The target is a DUF86 domain-containing protein from an unclassified Wenzhouxiangella, possibly just one domain of it. Its site is mostly helical, with a hydrophobic patch bordered by charged side chains.

Target sequence: MNRSEIQKFQLEPAKRECELHLKRLDYAADKLAGLIPVDSAQWMELDEETIASIDQLLFRFVKLQDAVGRRLFPSILKVVEEWDETEPFIDKLNRLEKLGVLESAVQWSELRELRNRATHEYPDSPEQNAANLNLVFEALSELRQILETALKYSERYVSA

Starting binder, a 77-residue minibinder: MEEKIKQLYKEFDESDRENPDVQFYHMYRLGKILKAEPGVSKEEAKEIFKELMEHIGESDSDLFSFLFGIYSGDSNY

All structures and binding effects here come from computation, not experiment. The site centers on target A52, L58 and F59, with Y27 and a series of lysines and arginines nearby. Mutations always refer to the binder, and each variant is built on and compared with the running best, initially the starting design.

## Two tail tyrosines

What does Y71S+Y77V do to the binder's tail? Y71 touches target V62 and hydrogen-bonds to target D66, while Y77 lies against target G69, R70 and F89.

The predicted effect is negative. Neither replacement keeps a steady contact, and binder Y25 loses target E48. The smaller side chains probably lack the reach, though their separate costs are unknown.

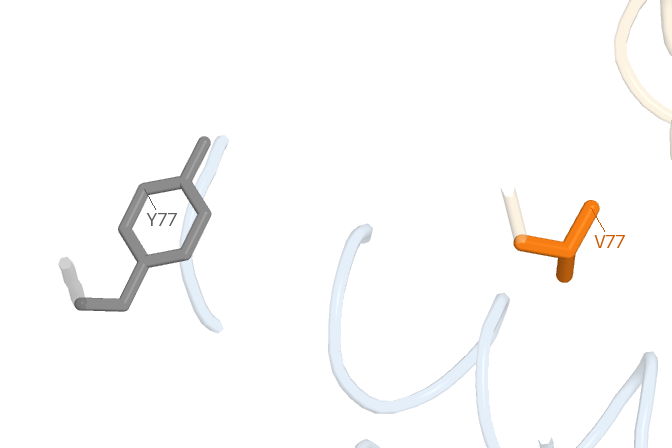
Y77V, with the old binder overlaid on the new pose and no target residue near enough to draw; close-ups show old side chains gray, new ones orange and target residues blue. The close-ups each come from a single predicted structure, whose polar contacts are dashed; the description keeps to bonds found in a majority of the models.

## A methyl and a hydroxyl

How about G73A+Y77F? In the same tail, G73 only grazes target R115, and Y77 meets target G69, R70 and F89.

Predicted binding is about unchanged. A73 still grazes target R115, while F77 settles against target G69, F73, K92, L93 and W108. Binder P20 gains a backbone hydrogen bond to target Q56. The phenyl ring may simply trade one set of partners for a comparable, greasier one.

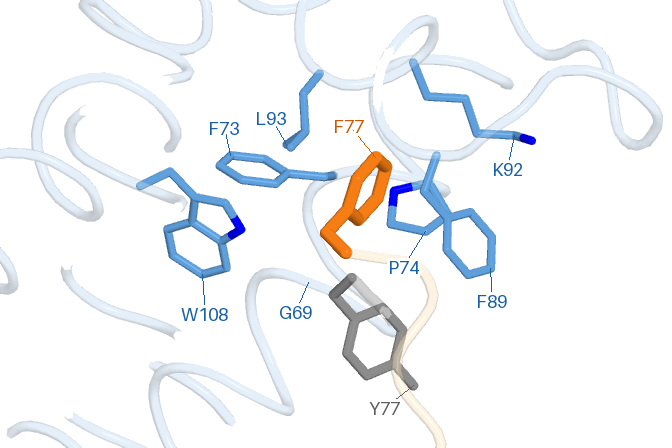
Y77F beside target G69, F73, F89, L93 and W108.

## Moving a charge and a ring

What follows from K32Y+F66R? K32, in the binder's second helix, forms a salt bridge with target E48; F66, in its fourth, rests on target L58 and F59.

The variant comes out far behind in the prediction, without a reliable bound arrangement. Losing the salt bridge or forcing a charge against hydrophobic residues could each be responsible.

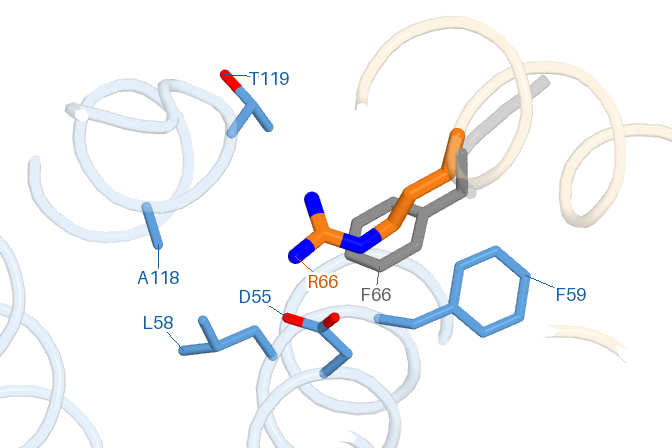
F66R with target D55, L58 and F59.

## Serine in the tail

What if G73S alone replaces the glycine that brushes target R115?

The modelled interaction gets much weaker. S73 only skims target R115 and N116, and binder D60 moves away from the like-charged target E17. These contacts do not explain so large a drop.

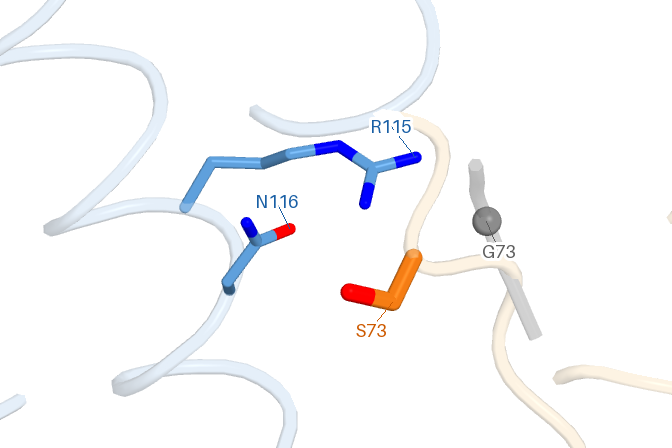
G73S near target R115 and N116.

## An amide with the serine

And D21N+G73S? D21, in the second helix, leans on target Y27, while G73 has only its faint contact with target R115.

This pair is predicted to strengthen binding and becomes the running best. N21 stays against target Y27 and hydrogen-bonds to its backbone. S73 hydrogen-bonds to target R70 and R115, and binder P20 gains a backbone bond to target Q56. Since G73S alone fell behind, D21N makes the difference in this pairing, probably because an amide can donate a hydrogen bond where a carboxylate cannot.

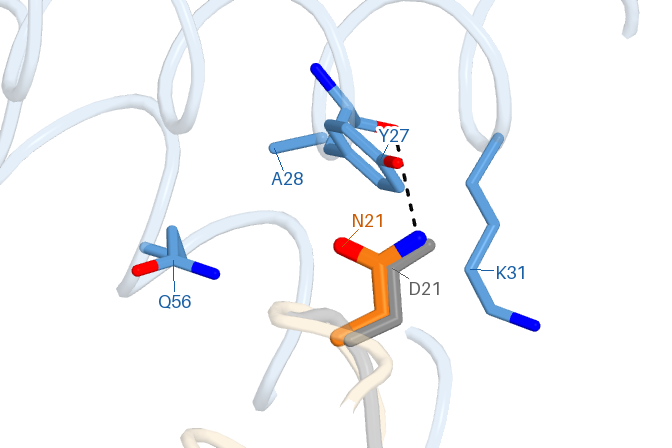
D21N with target Y27, A28, K31 and Q56.

## Two alanines

With D21N+G73S carried forward, what does Y25A+S73A do? Y25, in the second helix, covers target E49 and A52; S73 bonds to target R70 and R115.

The predicted effect is strongly negative, and the binder's placement becomes uncertain. A73 appeared earlier without a net penalty, which casts suspicion on the lost Y25 ring, but neither mutation is isolated.

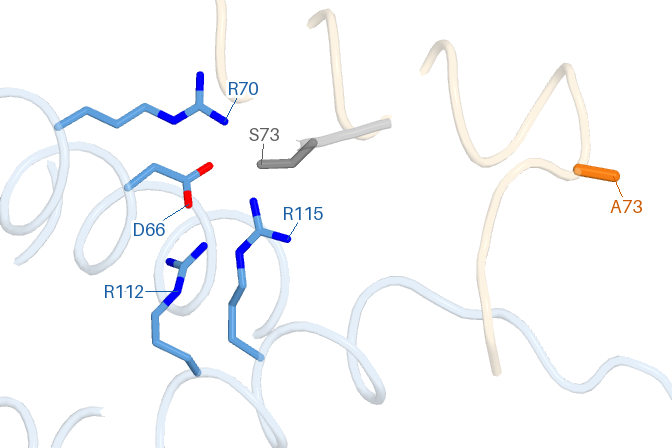
S73A, overlaid on the earlier design's pose, with target D66, R70, R112 and R115.

## Around target F59

Consider D60Q+L63H: which way does it go? Loop residue D60 touches target F59 and forms a salt bridge with target K63, yet sits near the like-charged target E17. L63, in the fourth helix, also touches target F59.

The variant is predicted to bind far worse, with no dependable docking. Removing the salt bridge and making a hydrophobic contact more polar may both contribute.

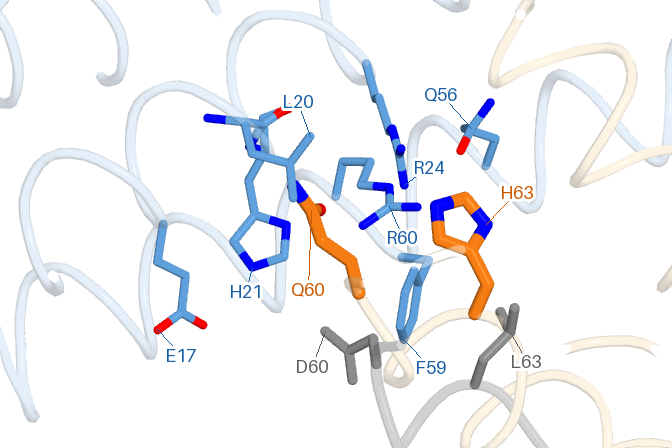
D60Q+L63H, overlaid on the earlier design's pose, with target E17, R24, F59 and R60.

## Isoleucine at 60

What about D60I alone, putting a hydrocarbon where the aspartate meets target F59 and K63?

It is predicted to weaken binding sharply, leaving the complex ill-defined. Attraction to target K63 probably matters more than repulsion from target E17, although aspartate may also help shape the loop.

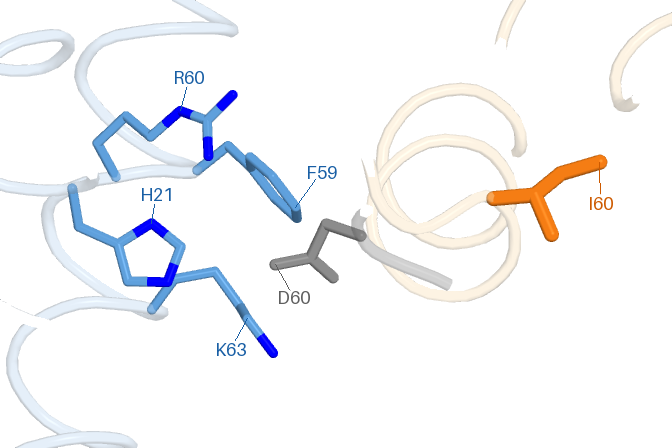
D60I, overlaid on the earlier design's pose, with target H21, F59, R60 and K63.

## A ring at 67

L67, in the fourth helix, scarcely reaches target D55, so what happens with the larger side chain of L67F?

The modelled interaction gets far weaker, and no trustworthy binding position emerges. The ring might crowd the interface or the binder's own fold; the contacts cannot tell us.

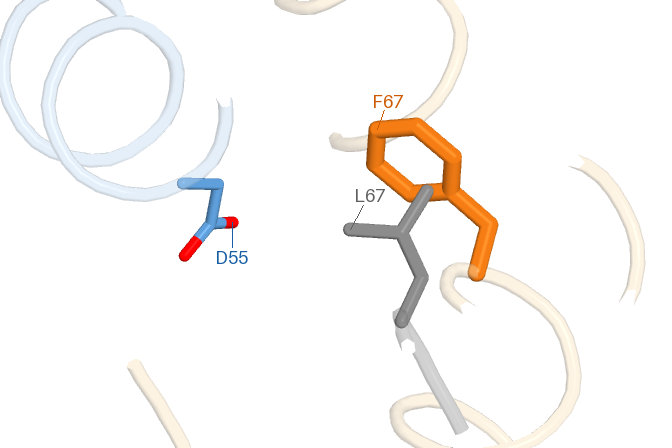
L67F near target D55.

## Two leucines

How does F24L+E58L fare? F24, in the second helix, nestles among target A52, D55, Q56 and F59. Loop residue E58 forms salt bridges with target R24 and R60.

It comes out far behind in the prediction, with no convincing bound structure. A broad ring and a complementary charge disappear together, so either loss could matter.

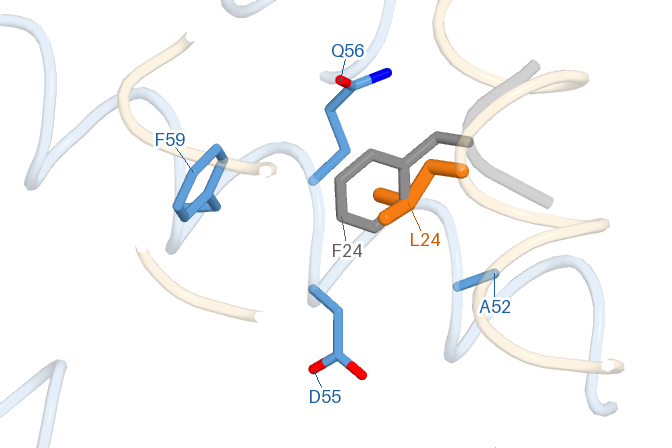
F24L from the double mutant, overlaid on the earlier design's pose, with target A52, D55, Q56 and F59.

## One leucine

What if F24L alone changes that ring against target A52, D55, Q56 and F59, leaving binder E58 intact?

The predicted effect is again strongly negative, and the docking is unresolved. F24L thus suffices for a large loss, leaving E58's importance open. Leucine is hydrophobic, but probably cannot fill the space as a flat ring does.

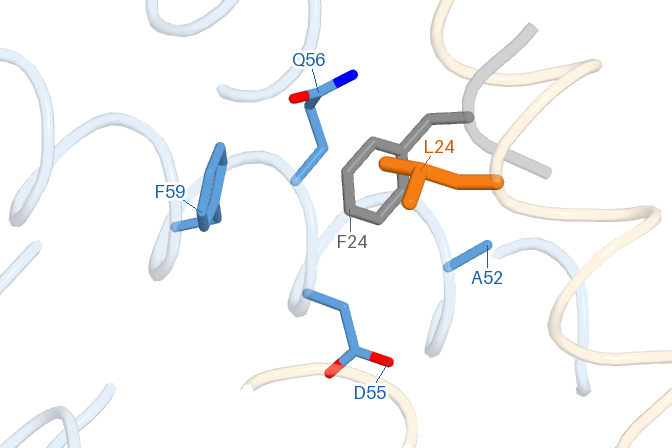
F24L with target A52, D55, Q56 and F59.

## Along the second helix

Where does N21Q+Y28E lead? N21 bonds to the backbone of target Y27, and Y28 lies over target I51 and A52.

The variant is predicted to bind much worse. Q21 touches target Y27, A28 and Q56 and bonds to target S53, but loses the backbone bond. E28 gives up the ring's contacts and approaches the like-charged target D55. Elsewhere, binder N19 and Y25 gain hydrogen bonds while S73 and Y77 lose some. Repulsion and displaced contacts plausibly share the blame.

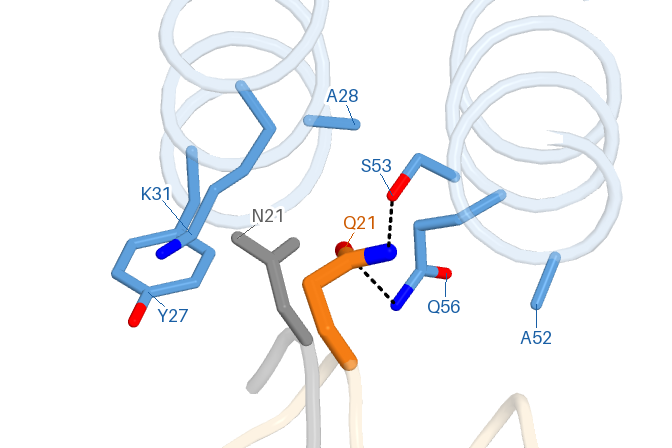
N21Q with target Y27, A28, S53 and Q56.

## Helix and tail together

What comes of F66I+D74S? F66 sits against target D55, L58 and F59, and tail residue D74 makes a backbone hydrogen bond with target R70.

The modelled interaction gets much weaker, and the binder finds no assured position. Both this variant and the one carrying F66R suggest the ring matters, but each includes another mutation.

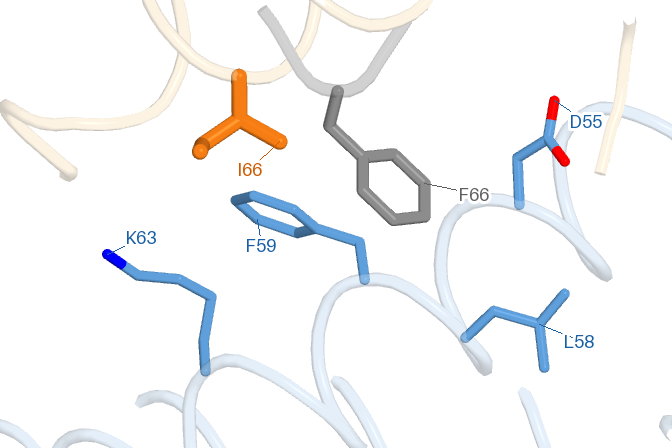
F66I with target D55, L58, F59 and K63.

## An acid at 73

S73 hydrogen-bonds to target R70 and R115; how does a negative charge, S73D, compare?

The prediction is roughly a tie, so serine stays. D73 forms salt bridges with target R112 and R115, while binder F24 loses target F59. Exposed salt bridges may offer little more than the hydrogen bonds they replace.

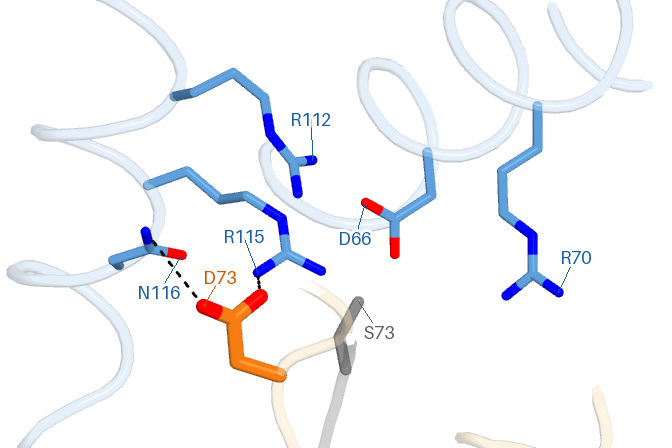
S73D among target D66, R70, R112 and R115.

## Threonine at 24

What does F24T do where the ring meets target A52, D55, Q56 and F59?

It is predicted to weaken binding greatly, with no credible placement. Like leucine, the small, polar threonine probably leaves too much of this surface uncovered.

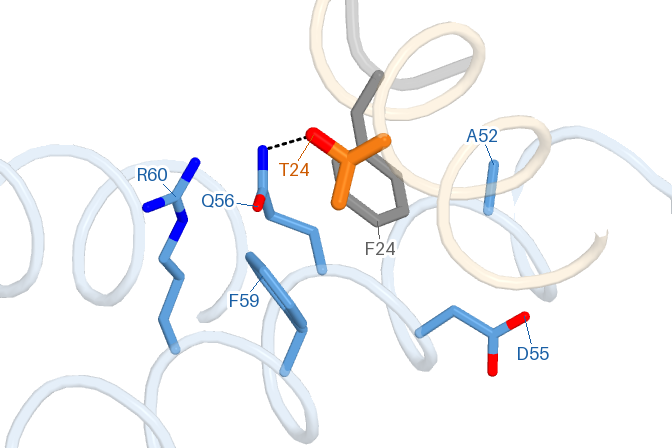
F24T with target A52, D55, Q56 and F59.

## Valine at 21

How does N21V fare, replacing the amide that touches target Y27 and bonds to its backbone?

The variant comes out behind in the prediction. V21 still touches target Y27 but has no side-chain donor, and binder S73 loses its bond to target R70. Together with the aspartate and glutamine variants, this suggests the position favors a short hydrogen-bond donor.

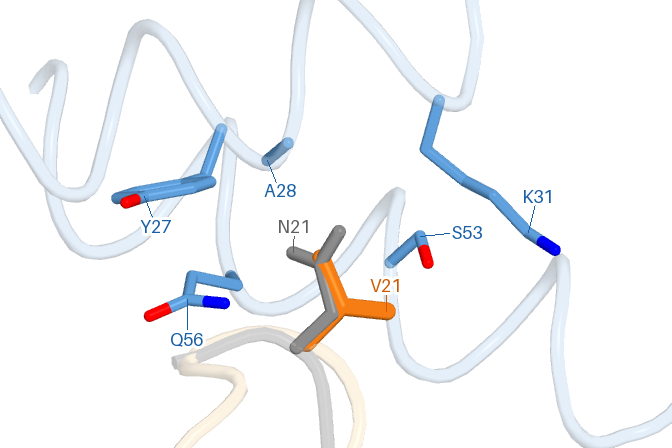
N21V with target Y27, A28, K31 and Q56.

## Charges on the fourth helix

What about L63E+F66R? L63 touches target F59, and F66 touches target D55, L58 and F59.

The predicted effect is heavily negative, with no well-defined complex. Charged side chains are costly to strip of water, which probably makes them poor partners for this hydrophobic patch.

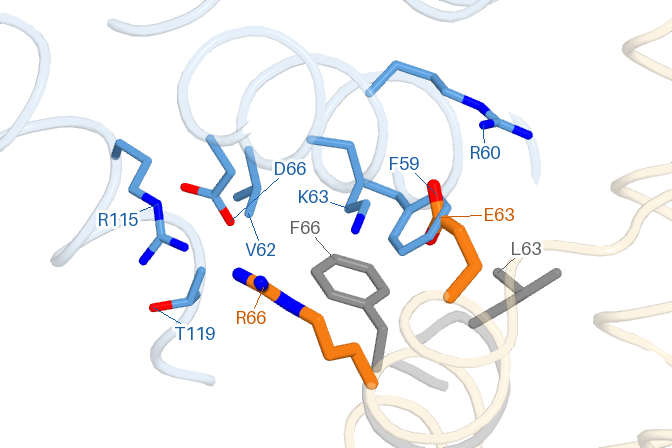
L63E+F66R, overlaid on the earlier design's pose, with target F59, R60, V62, K63 and D66.

## An acid at 65

What happens with S65D, at a fourth-helix position that has no steady target contact?

It is predicted to bind better and becomes the running best. D65 makes no steady contact either. Binder L67 now rests on target D55, while F24 loses target F59, Y25 loses target A52, and S73 loses its bond to target R70. These shifts do not explain the gain; attraction to the target's basic residues from a distance is one possibility.

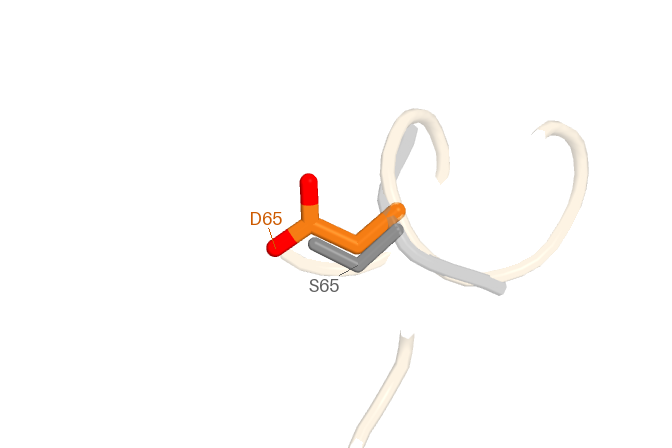
S65D, with no target residue near enough to draw.

## What this target wants

The overall best is D21N+S65D+G73S, predicted to bind far better than the start, with a confidently modelled interface.

Final sequence: MEEKIKQLYKEFDESDRENPNVQFYHMYRLGKILKAEPGVSKEEAKEIFKELMEHIGESDSDLFDFLFGIYSSDSNY

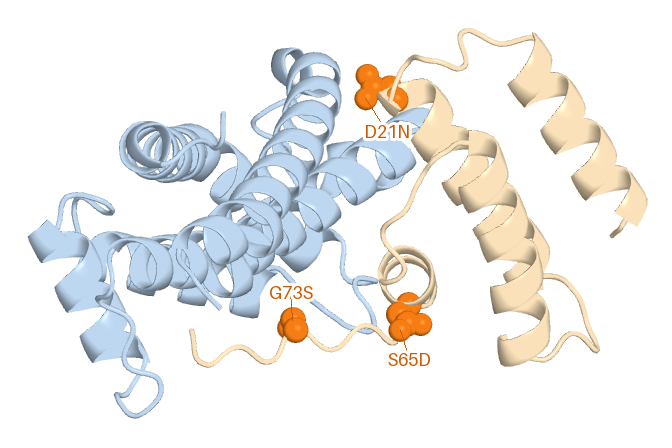
The final complex, with the target pale blue, the binder pale orange and side chains changed from the start as orange spheres.

The predictions favor a hydrophobic center: binder F24 against target A52, D55 and Q56, L63 against target F59, and F66 against target L58 and F59, flanked by binder Y25 and Y28. The evidence is firmest for F24, since the others change only in pairs.

Around that center, they favor a short amide at binder 21, bonding to the backbone of target Y27 and A28, and an acid at binder 60, facing target K63. Binder E58 and D62 add salt bridges, and D65 is favored without direct contact. In the tail, they favor keeping aromatic residues at 71 and 77, and accept serine or aspartate at 73 when N21 is present.

They disfavor shrinking F24, putting charges on the hydrophobic patch, replacing D60 with a hydrophobic residue, and enlarging L67 to phenylalanine.